Scientist: What is the target?

Colleague: An antibiotic biosynthesis monooxygenase from Pseudonocardiales, possibly just one domain. The site spans several helices and the strands beside them.

Scientist: Here is the target sequence: MAIVVRAELRIAPGTREEFLKAATALTDAAAKEAGTLRYDWYTSDDPTEFVVIEEYADPDAALAHNQNCAVLLRRIGKVAEITSADLHGYLGPTLEAWVAERSFAHAYSPLG

The starting binder is this nanobody: QVQLQESGGGLVQPGGSLRLSCAASGRTDKYFIDGWFRQAPGKGREFVASISSDGDYTDYTDSVKGRFTISRDNAKNTMYLQMNNLKPEDTATYYCARVVFFFFVISERDYQHWGQGTQVTVSS

Predicted starting complex, target first:
């Protein structure tokens, strides 16, 4: 049903302002997407480390977010790397395949 | 389970034009991004252009902006790359590719499905 994602990112030194502009634009775009229920950014004592928590109504909503925000997501990718991604829920075959190919990513099924 | 097939490559003089096509067959997802990549001899594969499944969102690498136009015809399940004012540095094998899900599209690694490539040669 709902998909909950926690991802950790590390940004390149000196790119914090560029990253925050893109992350803010992403948050604003996500707020307009009916299927995107949560899109929150967090930081730590290390100014290059960020966490995003995302929630989608279903797997299709996550795919729709990717299509809608592809340009902004590419801007983030120019200055940041994913160091960890935990996906929770009934992910479906597309998200499961994505996780299976990446050692930093893990999938968790609902406790049934 | 989706298959991608490029066509339209060839030999052209500098300043000429070519239109590449990428026909998709098999399973079709509602949301995806299609892209064009190219690889010149002795170089890595580089991003050229991308388009969303609904056609509303496009992106281009700087060196082709204003000269190349990406488009799609969803009735034919086909993506196109119109390449105008071609230069010798555009010489490469051109690949189409599809990504359905990703975090931060940044490289060819994120694309899950690839065509076999079509050669574009720009030479006097």

Colleague: Every structure and binding effect we discuss is inferred by computation, not observed. Numbering runs sequentially along each chain, without an antibody scheme. Changes are always in the binder, and the residues they touch are the target's.

Scientist: The first trial is p.Phe103Leu/p.Ser107Arg, in CDR3. Phe103 rests on target Val5 and Trp98; Ser107 has no steady partner. Is the variant predicted to bind more strongly?

Colleague: No, it appears comparable, so the starting design stays. Leucine keeps both contacts and arginine hydrogen-bonds to the backbone of target Gly77 and Ala80, but some packing disappears elsewhere, perhaps offsetting that.

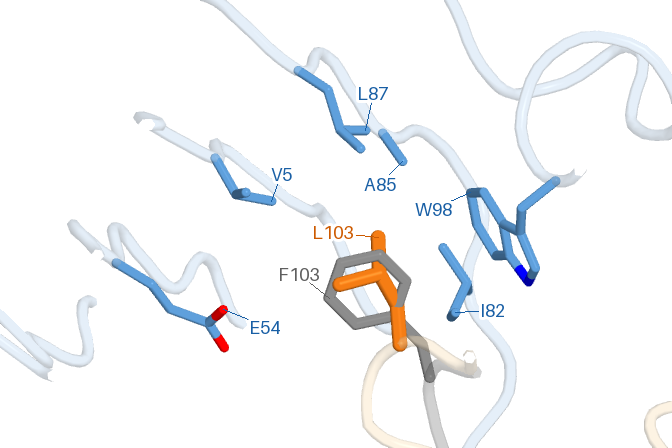
The p.Phe103Leu change near target Val5 and Trp98, with the old side chain gray, the new one orange and target residues blue. In every panel, a dashed line is a polar contact in that particular model; the discussion ignores those that don't recur across predictions.

Scientist: In p.Phe102Leu/p.Phe104Arg, Phe102 touches target Asn66, Ala70 and Leu73, and Phe104 touches Leu9, Leu73, Ile76 and Ile82. True or false: predicted binding weakens?

Colleague: True, greatly, and no reliable pose emerges. Burying arginine's charge among greasy side chains is probably costly, though Leu102 may contribute.

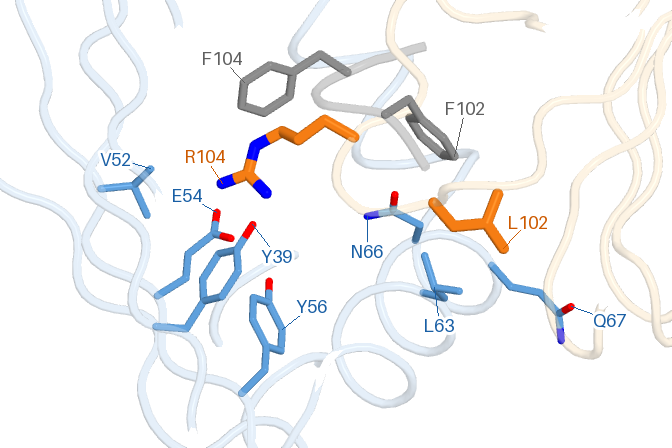
The p.Phe102Leu/p.Phe104Arg variant laid onto the earlier pose, near target Val52, Glu54 and Asn66.

Scientist: Then p.Arg27Gly/p.Phe102Leu pairs that leucine with a change at CDR1's Arg27, which has no stable contact. Upgrade or downgrade?

Colleague: A predicted downgrade. Leu102 only grazes target Asn66, Leu73 and Trp98, and the backbone hydrogen bond to Asn66 goes. The ring may anchor the loop, although glycine could also loosen CDR1.

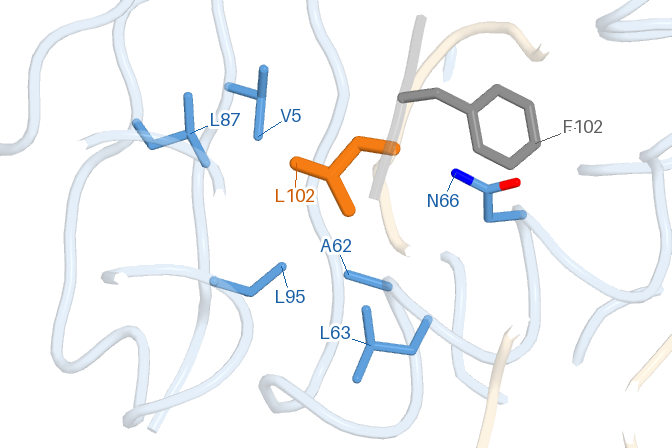
The p.Phe102Leu change near target Leu63 and Asn66, with the old binder laid onto the new pose.

Scientist: Tyr31 lies against target Asp60, Leu63, Ala64 and Gln67, while Phe32 brushes Gln67. Could p.Tyr31Trp/p.Phe32Leu cost some grip?

Colleague: Yes, the modelled grip loosens. Leu32 meets Asn66 and Gln67, but Trp31 only skims Gln67, suggesting its larger ring fits tyrosine's place poorly.

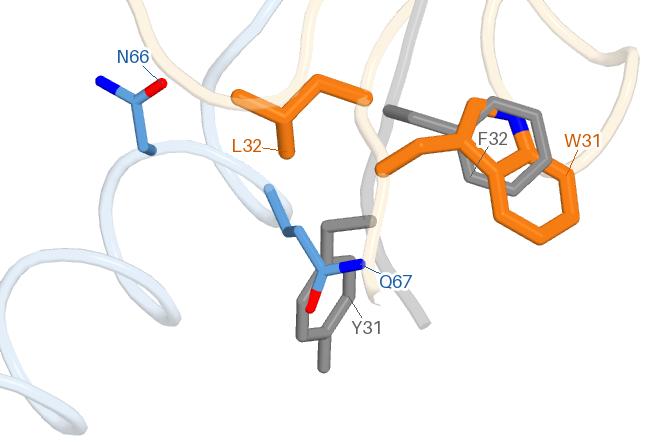
The p.Tyr31Trp/p.Phe32Leu changes near target Asn66 and Gln67, with the old binder laid onto the new pose.

Scientist: Is p.Arg27Met/p.Ile33His favourable? Arg27 lacks a partner, and Ile33 sits on target Gln67 and Ala70.

Colleague: No, it is predicted to be unfavourable. Met27 finds no partner either; His33 keeps Ala70 and hydrogen-bonds to Gln67's backbone. That bond may not repay histidine's loss of surrounding water.

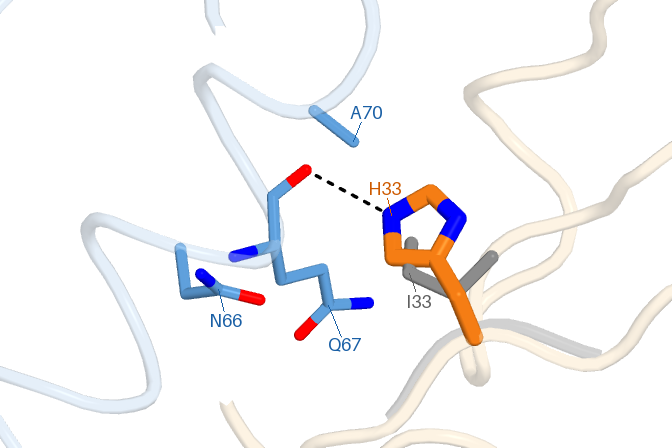
The p.Ile33His change near target Gln67 and Ala70.

Scientist: Besides Tyr31 on its helix, p.Tyr31Met/p.Phe101Trp replaces Phe101, which contacts target Leu63, Asn66, Leu95 and Trp98. Does affinity stay intact?

Colleague: No, computed affinity drops. Methionine keeps tyrosine's partners and tryptophan adds Ala62 and Thr94, so the contacts don't explain it.

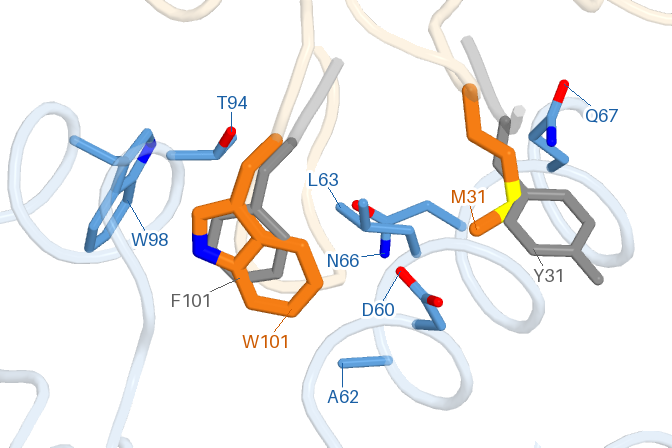
The p.Tyr31Met/p.Phe101Trp changes near target Asp60, Leu63 and Trp98.

Scientist: With p.Tyr31Phe/p.Arg109Asp, that helix-facing tyrosine loses its hydroxyl, and we replace Arg109, close to the like charge of target Arg102. Is stronger binding predicted?

Colleague: No, it appears weaker. Phe31 retains the same partners and Asp109 finds none. Removing the apparent repulsion isn't enough, and the cause is unclear.

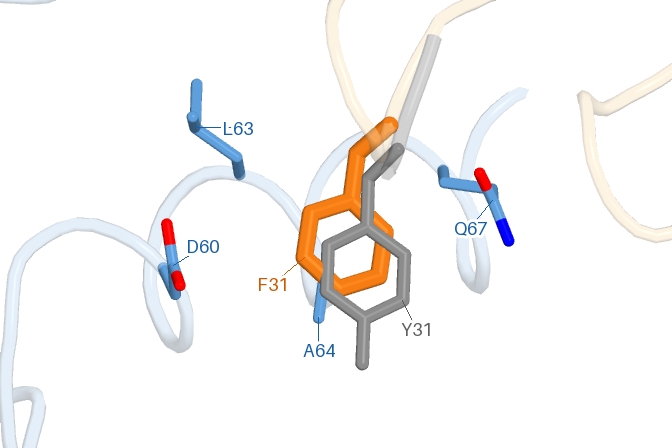
The p.Tyr31Phe change near target Asp60, Leu63, Ala64 and Gln67.

Scientist: Asp59 in CDR2 forms a salt bridge with target Arg74, and Asp110 barely reaches target Arg102. True or false: p.Asp59Leu/p.Asp110Glu binds less well?

Colleague: True, in the prediction. Glu110 gains a salt bridge to Arg102 and a hydrogen bond to Trp98, but Leu59 merely leans on Arg74. The lost charge pair may matter more.

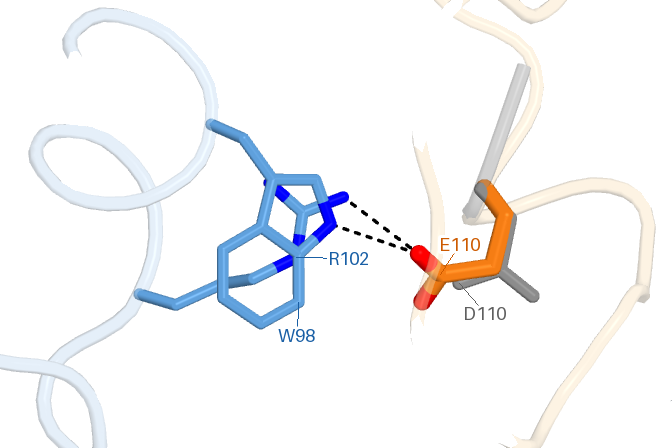
The p.Asp110Glu change near target Trp98 and Arg102.

Scientist: Next, p.Phe103Leu/p.Phe104Leu replaces the rings on target Val5 and Trp98 and in the Leu9 pocket. Upgrade or downgrade?

Colleague: A predicted upgrade, and it becomes the best design so far. Leu103 adds target Ile82, while Leu104 keeps Leu9 and Ile82 and reaches Trp41 and Val52. Smaller hydrophobic side chains may let the loop settle against the strands.

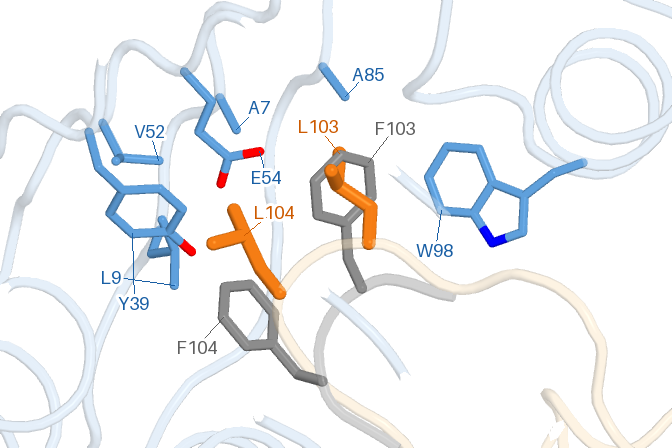
The p.Phe103Leu/p.Phe104Leu changes near target Leu9, Val52 and Trp98.

Scientist: On that design, Tyr57 in CDR2 touches target Asn68, and Ser107 remains unpartnered. Could p.Tyr57Ile/p.Ser107Arg cost some grip?

Colleague: No, the modelled grip tightens greatly, and both changes carry forward. Ile57 lightly touches Gln67, Asn68 and Val71. Arg107 bonds to the Gly77 and Ala80 backbone again, now adding a salt bridge to target Glu81. That may help, but neither change is tested alone.

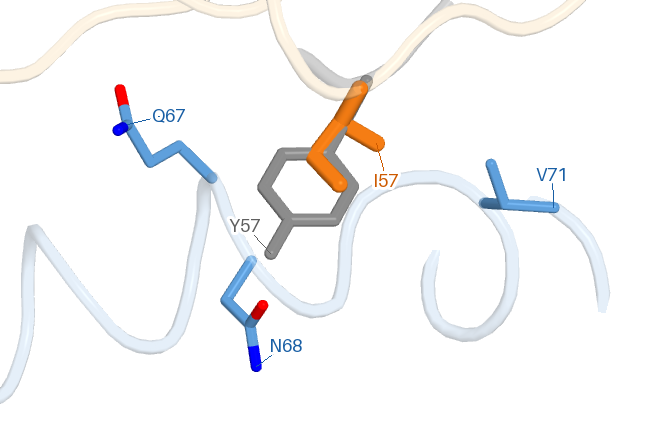
The p.Tyr57Ile change near target Gln67, Asn68 and Val71.

Scientist: Leu103 now contacts target Val5, Ile82 and Trp98, and Leu104 contacts Leu9, Trp41, Val52 and Glu54. Is p.Leu103Tyr/p.Leu104Trp favourable?

Colleague: No, it is predicted to be very unfavourable. Tyr103 keeps only Trp98. Trp104 hydrogen-bonds to Glu54 but leaves Leu9, Trp41 and Val52, so the added bulk probably displaces the loop.

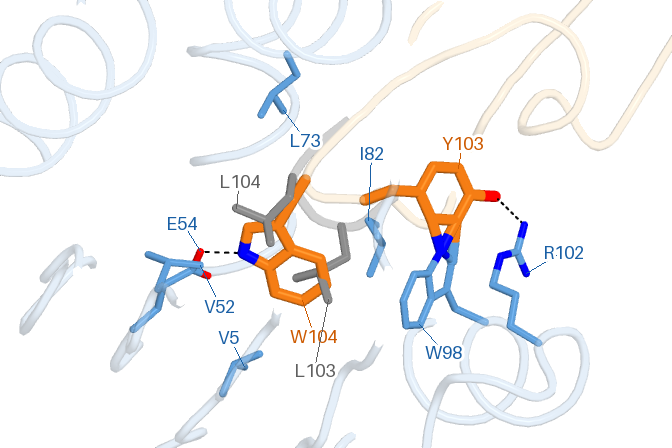
The p.Leu103Tyr/p.Leu104Trp changes near target Val5, Glu54 and Trp98.

Scientist: And p.Phe32Asn/p.Leu104Trp, replacing the same pocket leucine and the ring that brushes target Gln67? Is affinity intact?

Colleague: No, computed affinity falls sharply. Asn32 has no steady contact. Trp104 reaches Leu9 and Val52 but misses Trp41 and Glu54, and binder Phe101 slips off target Leu63. Crowding again seems plausible.

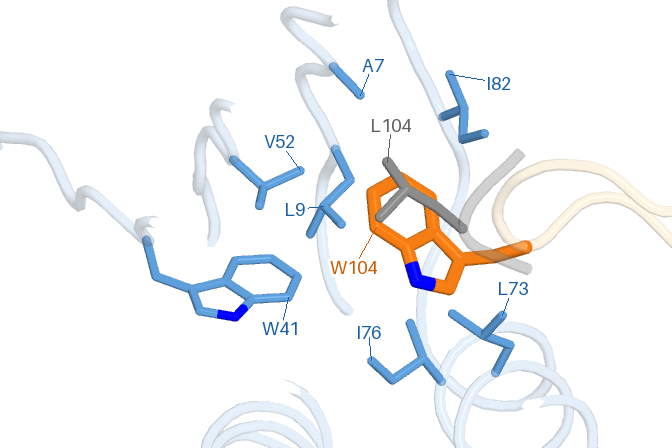
The p.Leu104Trp change near target Leu9, Trp41 and Val52.

Scientist: Take p.Phe101Trp/p.Leu104Ile. Phe101 sits on target Leu63, Leu95 and Trp98, with Leu104 in its pocket. Is stronger binding predicted?

Colleague: No, it appears far weaker than the best design so far. Trp101 broadens its contacts, while Ile104 loses Trp41 and Glu54. Isoleucine's earlier branch may fit badly, but tryptophan at 101 also accompanied an earlier decline.

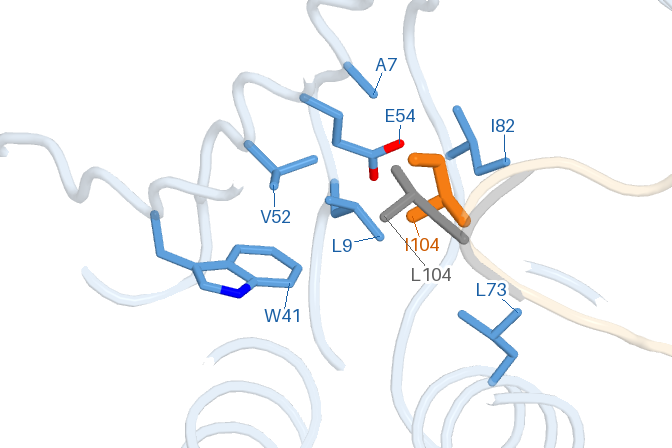
The p.Leu104Ile change near target Leu9, Trp41, Val52 and Glu54.

Scientist: Ile57 grazes target Gln67, Asn68 and Val71; Ile106 covers Leu73 and Arg74, with a backbone hydrogen bond to Leu73. True or false: p.Ile57Phe/p.Ile106Ser binds less well?

Colleague: True, by a large predicted margin. Phe57 touches only Asn68. Ser106 keeps the bond and both partners, but being small and polar, it probably buries less hydrophobic surface.

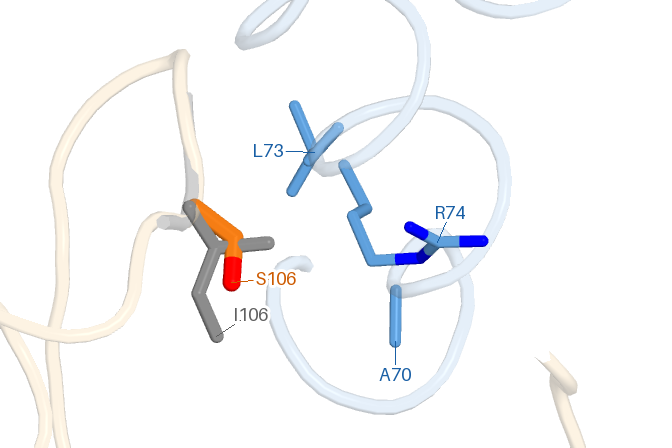
The p.Ile106Ser change near target Leu73 and Arg74.

Scientist: Val100 touches target Leu63 and Thr94, beside Phe101 on Leu63, Leu95 and Trp98. Is p.Val100Pro/p.Phe101Leu an upgrade or a downgrade?

Colleague: A large predicted downgrade. Pro100 loses contact, Leu101 reaches only Thr94, and binder Phe102 loses its bond to target Asn66. Proline may distort the loop, or leucine may underfill the space.

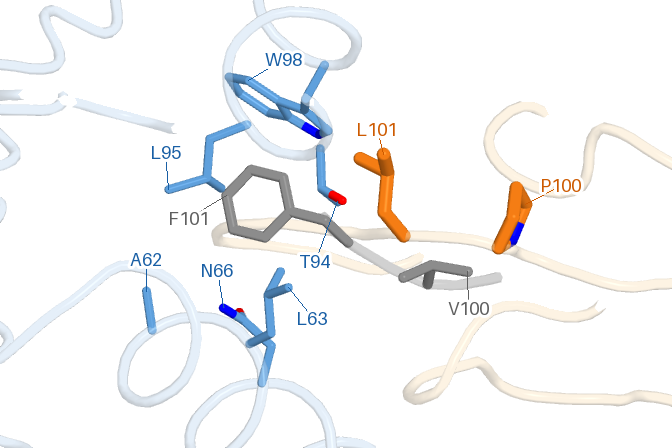
The p.Val100Pro/p.Phe101Leu changes near target Leu63, Thr94 and Trp98.

Scientist: Ser53 in CDR2 hydrogen-bonds to target Gln67, and Ile106 holds Leu73 and Arg74. Could p.Ser53Thr/p.Ile106Leu cost some grip?

Colleague: No, the modelled grip tightens, making this the best design so far. Both keep their contacts, while binder Lys30 pairs with target Asp60 and Phe32's backbone bonds to Gln67. Slight repositioning may explain the gain.

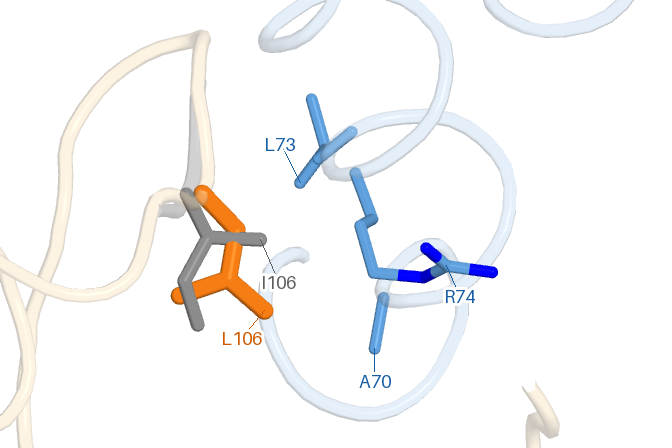
The p.Ile106Leu change near target Leu73 and Arg74.

Scientist: Is p.Phe32Tyr/p.Asp59Met favourable? Phe32 has that backbone bond, and Asp59 touches target Val71 and pairs with Arg74.

Colleague: No, it is predicted to be strongly unfavourable. Tyr32 loses the bond, and Met59 lies against Ala70, Val71 and Arg74 without a salt bridge. As with leucine there, packing seems a poor substitute for charge.

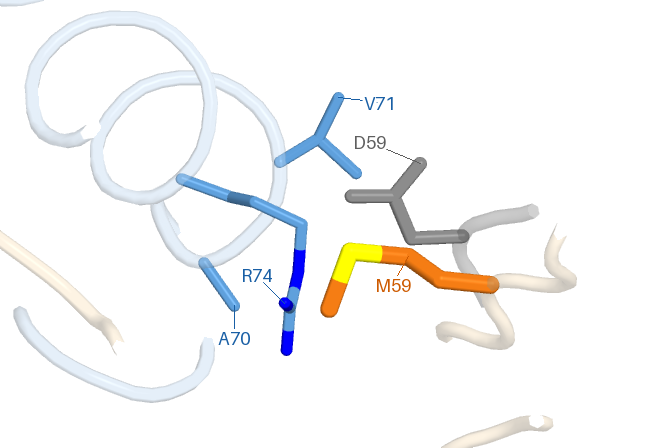
The p.Asp59Met change near target Ala70, Val71 and Arg74.

Scientist: Which design is best overall?

Colleague: The one carrying p.Ser53Thr/p.Tyr57Ile/p.Phe103Leu/p.Phe104Leu/p.Ile106Leu/p.Ser107Arg. It is predicted to bind far better than the start, with a confidently modelled interface.

Its sequence is: QVQLQESGGGLVQPGGSLRLSCAASGRTDKYFIDGWFRQAPGKGREFVASISTDGDITDYTDSVKGRFTISRDNAKNTMYLQMNNLKPEDTATYYCARVVFFLLVLRERDYQHWGQGTQVTVSS

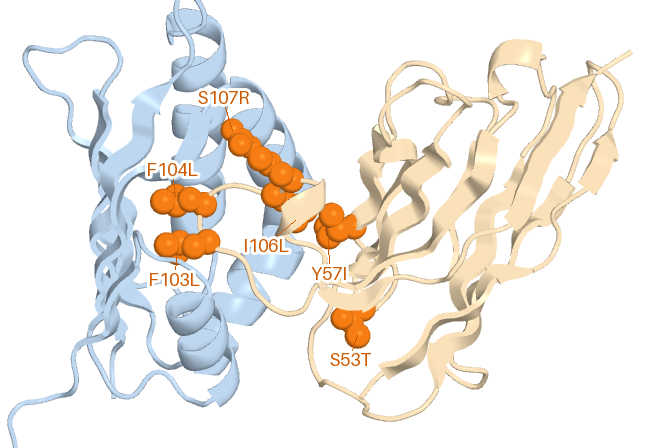
The final complex, with the target pale blue, the binder pale orange and changed side chains as orange spheres.

Scientist: What does this target want from a binder?

Colleague: The predictions favor a hydrophobic CDR3 of the right shape: phenylalanines at 101 and 102 against the target's helices, leucines at 103 and 104 against its strands, and leucine at 106 on target Leu73. Around that core, they favor binder Arg107 near target Glu81, Asp59 paired with target Arg74, Tyr31 against the helix bearing Gln67, and Thr53 hydrogen-bonding to that glutamine.

Changes come in pairs, so individual blame is uncertain. Still, the predictions argue against arginine, tryptophan or isoleucine at 104, replacing either phenylalanine, proline at 100, serine at 106, and giving up the charge at 59.